The target is a GNAT family acetyltransferase from Streptococcus.

Target sequence: MKHIYLKYLEEKDYSAWLEGFSDRLPSQSPFDDGLLDMTICTESCFADLVAKHRDFREKDQQYIWGIYDAKNGKHVGMVNLFVLARDDFQWAEIGYTIHNQFWRQGYVRAMLGELKKVSRELGFHRLEAHVDLQNIPSQNLLEQADFYLEGVRKQFQKEDQEWKDRQVFVYILD

Starting minibinder sequence: MSDRLLLIELRAADGGSFFTDVPEGADRDQLRNVVRLMRIQFGEAMRRHPRADEEDAIDALARRLEEARR

Here is the predicted structure of the unmutated complex.
Amino acid sequence: MKHIYLKYLEEKDYSAWLEGFSDRLPSQSPFDDGLLDMTICTESCFADLVAKHRDFREKDQQYIWGIYDAKNGKHVGMVNLFVLARDDFQWAEIGYTIHNQFWRQGYVRAMLGELKKVSRELGFHRLEAHVDLQNIPSQNLLEQADFYLEGVRKQFQKEDQEWKDRQVFVYILD
Amino acid sequence: MSDRLLLIELRAADGGSFFTDVPEGADRDQLRNVVRLMRIQFGEAMRRHPRADEEDAIDALARRLEEARR
Repeated sequence: MKHIYLKYLEEKDYSAWLEGFSDRLPSQSPFDDGLLDMTICTESCFADLVAKHRDFREKDQQYIWGIYDAKNGKHVGMVNLFVLARDDFQWAEIGYTIHNQFWRQGYVRAMLGELKKVSRELGFHRLEAHVDLQNIPSQNLLEQADFYLEGVRKQFQKEDQEWKDRQVFVYILD
Repeated sequence: MSDRLLLIELRAADGGSFFTDVPEGADRDQLRNVVRLMRIQFGEAMRRHPRADEEDAIDALARRLEEARR
């Protein structure tokens, strides 16, 4: 299993973050943005992103981490936890992207393990991932990380001018 | 691109804002690039749960860019 750590982005992380995105390969699937033009991502732009991420977590609205390889410090992707409801729910939705040059190396499974730990520390009880029915790789990765397919929400979300079904994968943190 | 960068305000879902640099002469592919990149940075990127249709987001960015050119 890969050893990774989750870290809130800080201004000093600019070079590693930029390298991770800049080293992406062309898109490998409909569910992968692939290589993006990073020329707009100046240090000033990145500092604004860092500040906005801090604001989200200070307001308990969303938590956004960079995913880093623990051995070499490379930025391998990003993961977020979007707060859906607190109080009697303690419920969040998760999302992630791994830069495609790092696919099939065990990073998603390692990241999901660390995400469960930080989510428990944040007081959540229920995590959800909403997955397109055709995104088989993501379905398999979530199942391998002990997420349970709870059901399908029909025509749940608009994407590309179309209302799409979403699978609801769940992890209960107790 | 040799175009100067215009600083464009983007509104977050929580009512706050941030600013990003966009080439003044950006074409639609460049605007799509900005939208996709910013969606990643704000937790919308994994396509499993986009908050808005991508074409609508690009149209909104294009309108803001046009306003900023004044």

All structures and outcomes described here are computed predictions, not laboratory measurements.

## Step 1: N33V

In the binder's first helix, N33 rests against target L36 and D37 and hydrogen-bonds to the D37 backbone. With N33V, predicted affinity is maintained, and the starting design remains the baseline. Valine only grazes target L36, D37 and I40, but the binder shifts, bringing its L37 against target W17 and F21. These contacts may offset the lost hydrogen bond.

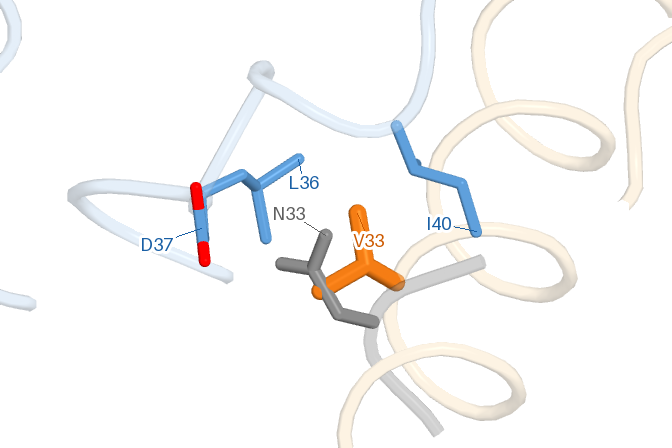
N33V near target L36, D37 and I40, with the old side chain gray, the new one orange and target residues blue. Here and below, any dashes link polar atoms that lie close in one sampled model; the text goes by what most predictions agree on, which may be fewer bonds.

## Step 2: R48E

Binder R48, in the second helix, touches target Y96 and V131 and hydrogen-bonds to S138 and the Y96 backbone. The computed effect of R48E on binding is negligible, so the swap is not kept. Glutamate finds no lasting partner, while a change of pose sets binder E44 against target F82, perhaps in compensation.

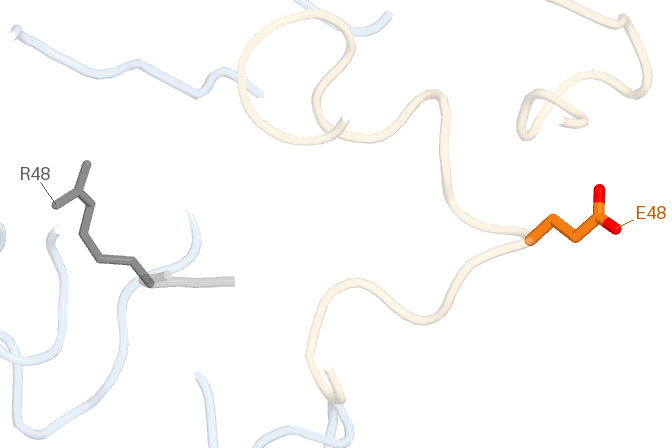
R48E, with the old binder overlaid on the new pose and no target residue near enough to draw.

## Step 3: G16N

G16, in the binder's second strand, only brushes target K52. G16N is classed as affinity-enhancing in the prediction and becomes the baseline. Asparagine makes only light contact with target K52, F56 and Q61, but the binder repositions: its E44 gains a backbone hydrogen bond to target Q62 and meets F82, while its M46 leaves target G95 and Y96. The benefit may stem from this new seating.

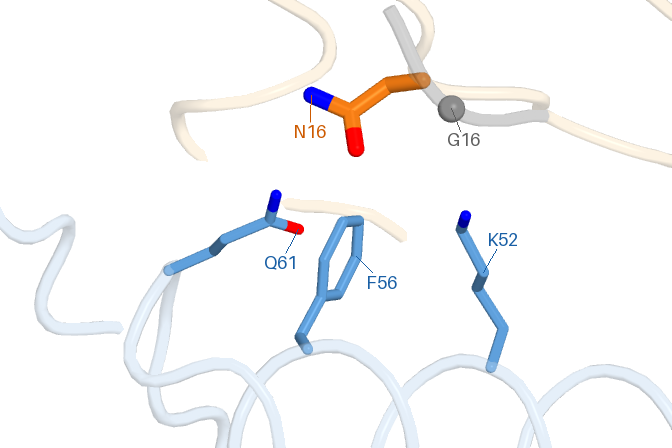
G16N near target K52, F56 and Q61, with the old binder overlaid on the new pose.

## Step 4: I40L

The binder's own I40, in the first helix, lies against target F21. In modelled binding, I40L ties with the baseline, and isoleucine stays. Leucine keeps the F21 contact and also reaches target T97, suggesting that either aliphatic shape covers the aromatic ring adequately.

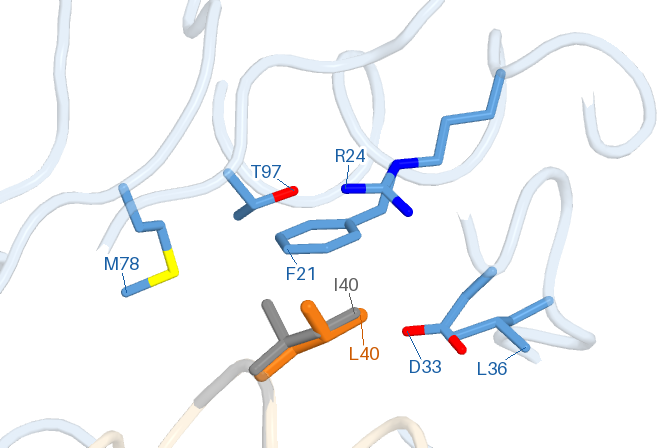
Binder I40L among target residues including F21, M78 and T97.

## Step 5: L37A

Binder L37, also in the first helix, nestles among target L36, M38 and I40. With L37A, predicted affinity worsens greatly, and the swap is dropped. No reliable pose emerges, so the new contacts are unknown. A methyl group is probably too small to cover this hydrophobic stretch of target loop.

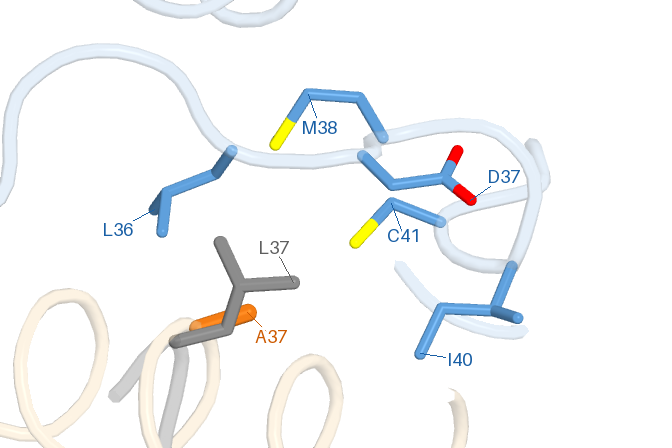
L37A beside target L36, D37, M38, I40 and C41.

## Step 6: D21N

On the second strand, binder D21 makes only glancing contact with target I40, T42 and C45. The predicted effect of D21N on binding is favorable, making G16N/D21N the baseline. Asparagine settles against target I40 and hydrogen-bonds to its backbone. Unlike aspartate, the amide can donate hydrogen bonds and carries no charge to desolvate, which plausibly suits a place beside a hydrophobic residue.

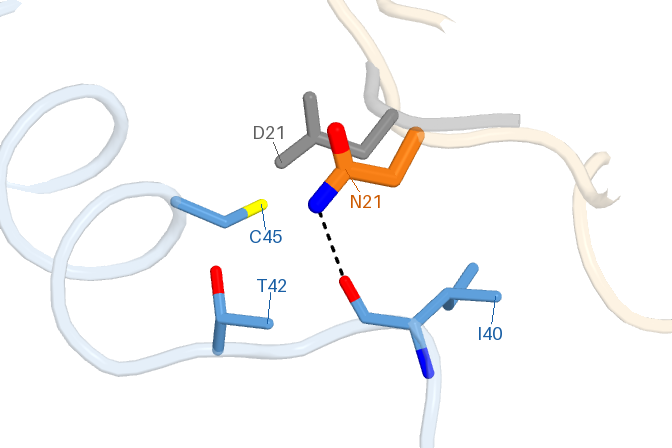
D21N beside target I40, T42 and C45.

## Step 7: N16G

In the current baseline, binder N16 hydrogen-bonds to target K52. The reversion N16G is predicted to be affinity-reducing, so asparagine is retained. Glycine holds no persistent contact, and binder A45 parts from target F82. Together with step 3, this suggests that N16 helps seat the binder beyond its immediate neighborhood.

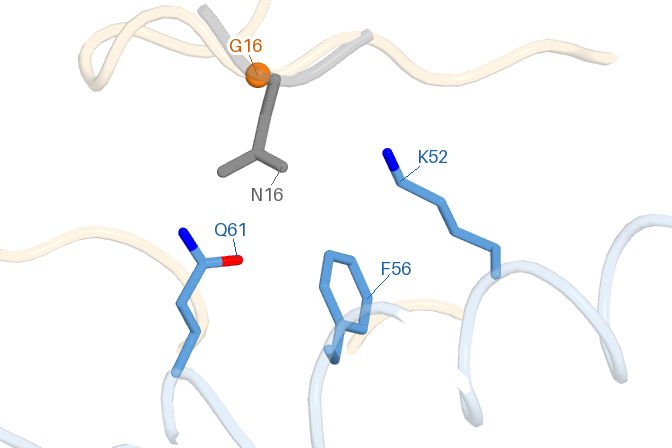
N16G near target K52, F56 and Q61.

## Step 8: N33F

Binder N33 still touches target L36 and D37 and bonds to the D37 backbone. Set against N33F, the baseline has a large advantage in predicted binding and stands. Phenylalanine touches both residues but cannot form the bond. Since valine also loses it and is tolerated in the starting design, the ring's bulk probably contributes to the penalty.

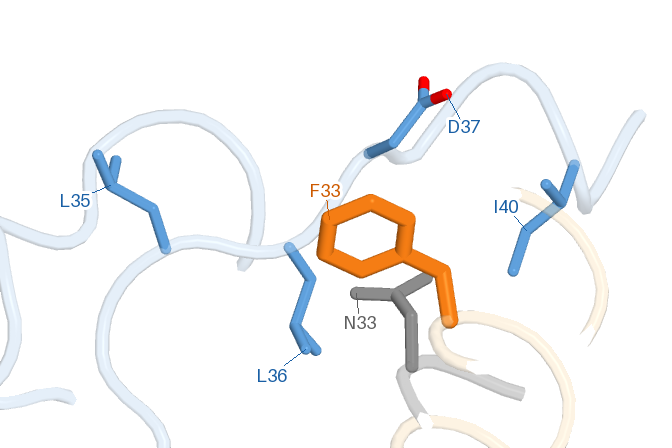
N33F beside target L35, L36, D37 and I40.

## Step 9: V34A

V34, in the binder's first helix, leans on target I40. With V34A, computed affinity improves, and the baseline becomes G16N/D21N/V34A. Alanine scarcely reaches I40, but binder F19 on the second strand now lies against target C45, D48 and L49. The smaller side chain may let that strand settle closer to the target helix.

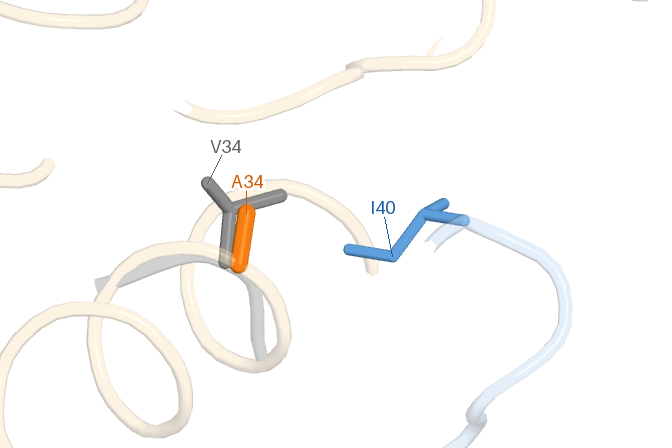
V34A beside target I40.

## Step 10: R48H

In the present pose, binder R48 lies against target F82 and forms a salt bridge with E93. R48H has essentially no predicted effect on binding and is not adopted. Histidine keeps the F82 contact and hydrogen-bonds to E93, apparently filling both of arginine's roles.

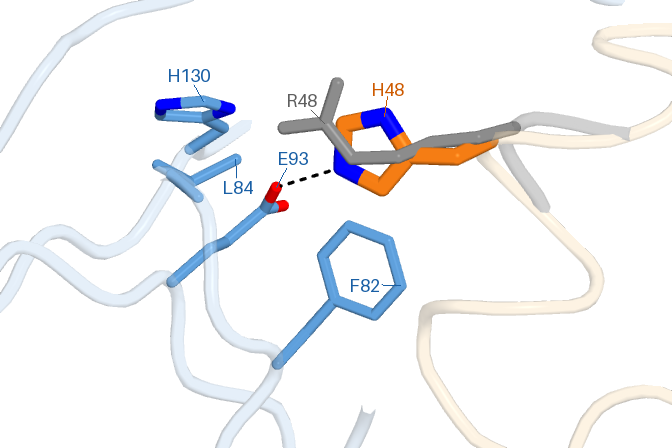
R48H near target F82, L84, E93 and H130.

## Step 11: R48L

R48L replaces the same arginine, the partner of target F82 and E93, with a nonpolar residue. The prediction classes it as affinity-reducing, and arginine stays. Leucine makes no stable contact, and binder E44 loses its hold on target Q62 and F82. A polar partner for E93 seems useful in this pose; the tolerated R48E starts from a different pose, with no such salt bridge to lose.

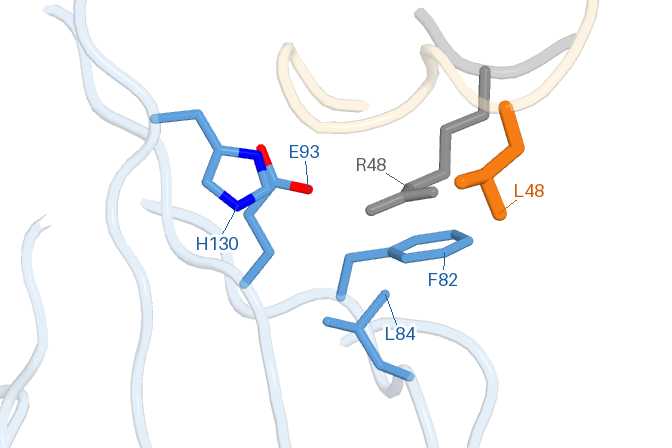
R48L near target F82, L84, E93 and H130.

## Step 12: T20F

Binder T20, on the second strand, just skims target I40. Between T20F and the baseline, modelled binding favors the baseline, which is kept. The ring finds no consistent partner, while binder F19 loses target C45 and K52, and binder N21 loses a hydrogen bond to target T42. The cost likely comes from disturbing these two neighbors.

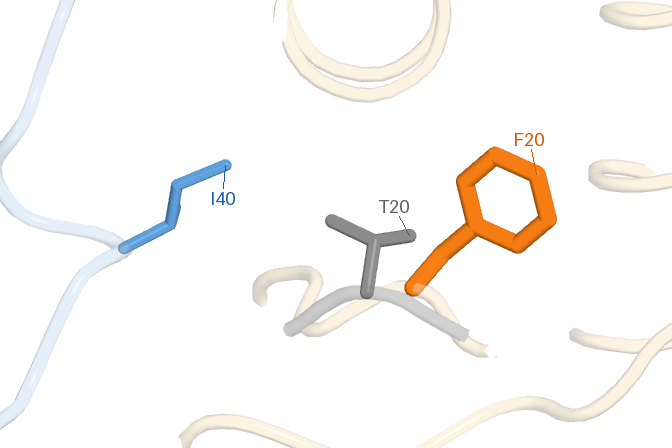
T20F near target I40.

## Step 13: N33F with A34 present

Binder N33 now contacts target D37 and bonds to its backbone, but no longer rests on L36. With N33F in this background, predicted affinity worsens sharply, and the swap is discarded. The ring touches D37 without the bond, and hydrogen bonds from binder N21 to target T42 and binder A45 to target Q62 disappear. As in step 8, a bulky replacement appears poorly suited to this site.

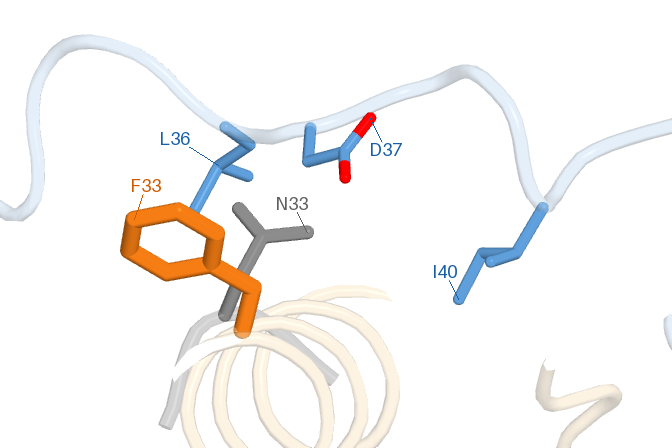
N33F beside target L36, D37 and I40.

## Step 14: E44H

Binder E44, in the second helix, bonds through its backbone to target Q62 and touches F82 and the similarly charged E93. The computed effect of E44H on binding is about null, leaving the baseline unchanged. Histidine keeps these contacts, removes the like-charge pairing and hydrogen-bonds to target N80 and E93. However, binder A45 and R47 lose backbone bonds to target Q62 and Q157, respectively, which may cancel the gain.

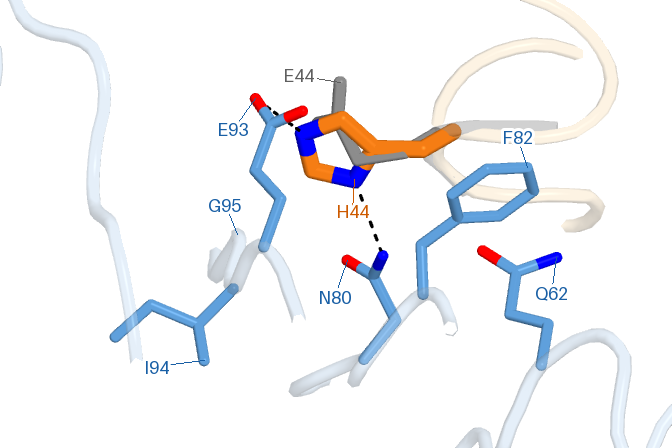
E44H among target residues including Q62, N80, F82 and E93.

## Step 15: Q41F

Binder Q41, in the first helix, contacts target W17, F21 and L49, hydrogen-bonding to W17 and, through its backbone, to H53. Q41F is affinity-neutral in the prediction and is not carried forward. Phenylalanine gives up the W17 bond, keeps the rest and adds target C41. Extra nonpolar contact in this aromatic pocket plausibly balances the loss.

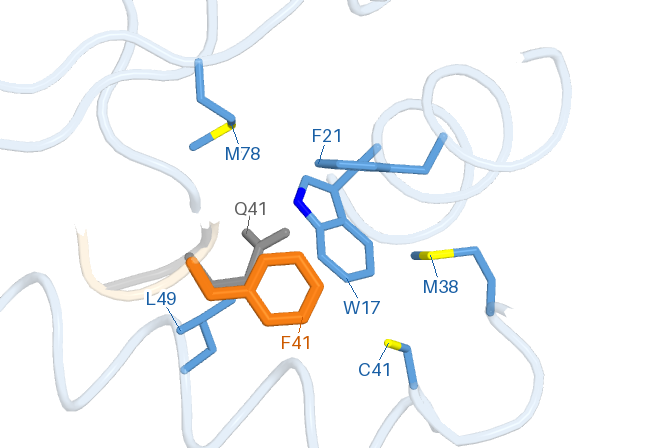
Q41F among target W17, F21, M38, C41, L49 and M78.

## Step 16: G43I

G43, in the loop between the binder's first two helices, lightly touches target Q62, I64 and N80. Compared with G43I, the baseline holds the advantage in predicted binding, so glycine remains. Isoleucine gains no steady partner, while binder F42 loses target F56 and binder E44 loses target Q62 and F82. The turn may need a backbone shape that is easy for glycine but difficult for a β-branched residue.

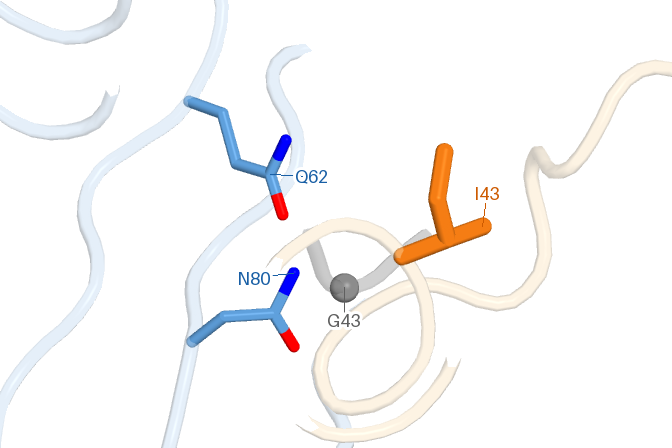
G43I near target Q62 and N80.

## Step 17: E44N

E44N neutralizes the binder glutamate that adjoins target Q62, F82 and E93. Variant and baseline tie in expected binding, and the baseline is retained. Asparagine preserves the backbone bond to Q62 and the F82 contact but no longer touches E93. All three residues tried here share those first two interactions, which probably matter more than charge.

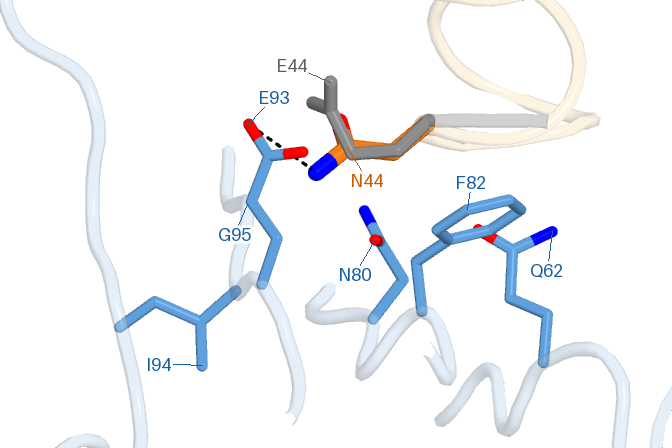
E44N among target residues including Q62, N80, F82 and E93.

## What the predictions favor

The best design overall is G16N/D21N/V34A, predicted to bind far better than the starting design.

Final sequence: MSDRLLLIELRAADGNSFFTNVPEGADRDQLRNAVRLMRIQFGEAMRRHPRADEEDAIDALARRLEEARR

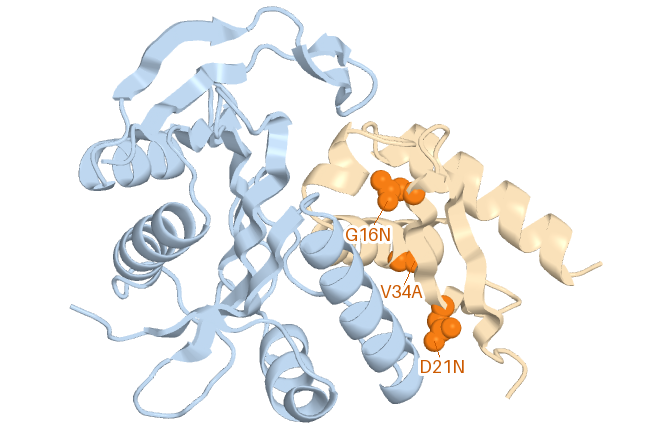
The final complex, with the target pale blue, the binder pale orange and side chains that differ from the start as orange spheres.

Along the target loop from L36 to T42, the predictions favor a substantial hydrophobic side chain at binder position 37, with compact amides at 21 and 33 that hydrogen-bond to the target backbone. A small residue at 34 accompanies closer contact between binder F19 and the target helix spanning C45 to K52, and asparagine is preferred to glycine at 16.

The target's aromatic residues carry much of the remaining interface. Binder position 40 covers target F21 with either isoleucine or leucine, position 41 meets target W17 with glutamine or phenylalanine, and binder F42, which is not varied, lies against target F56. Near target F82 and E93, the final pose favors a hydrogen-bond donor such as arginine or histidine at binder position 48, whereas 44 accepts glutamate, histidine or asparagine.

The predictions argue against trimming binder L37 to alanine, placing phenylalanine at 20 or 33, putting leucine at 48, or replacing the turn glycine at 43 with isoleucine.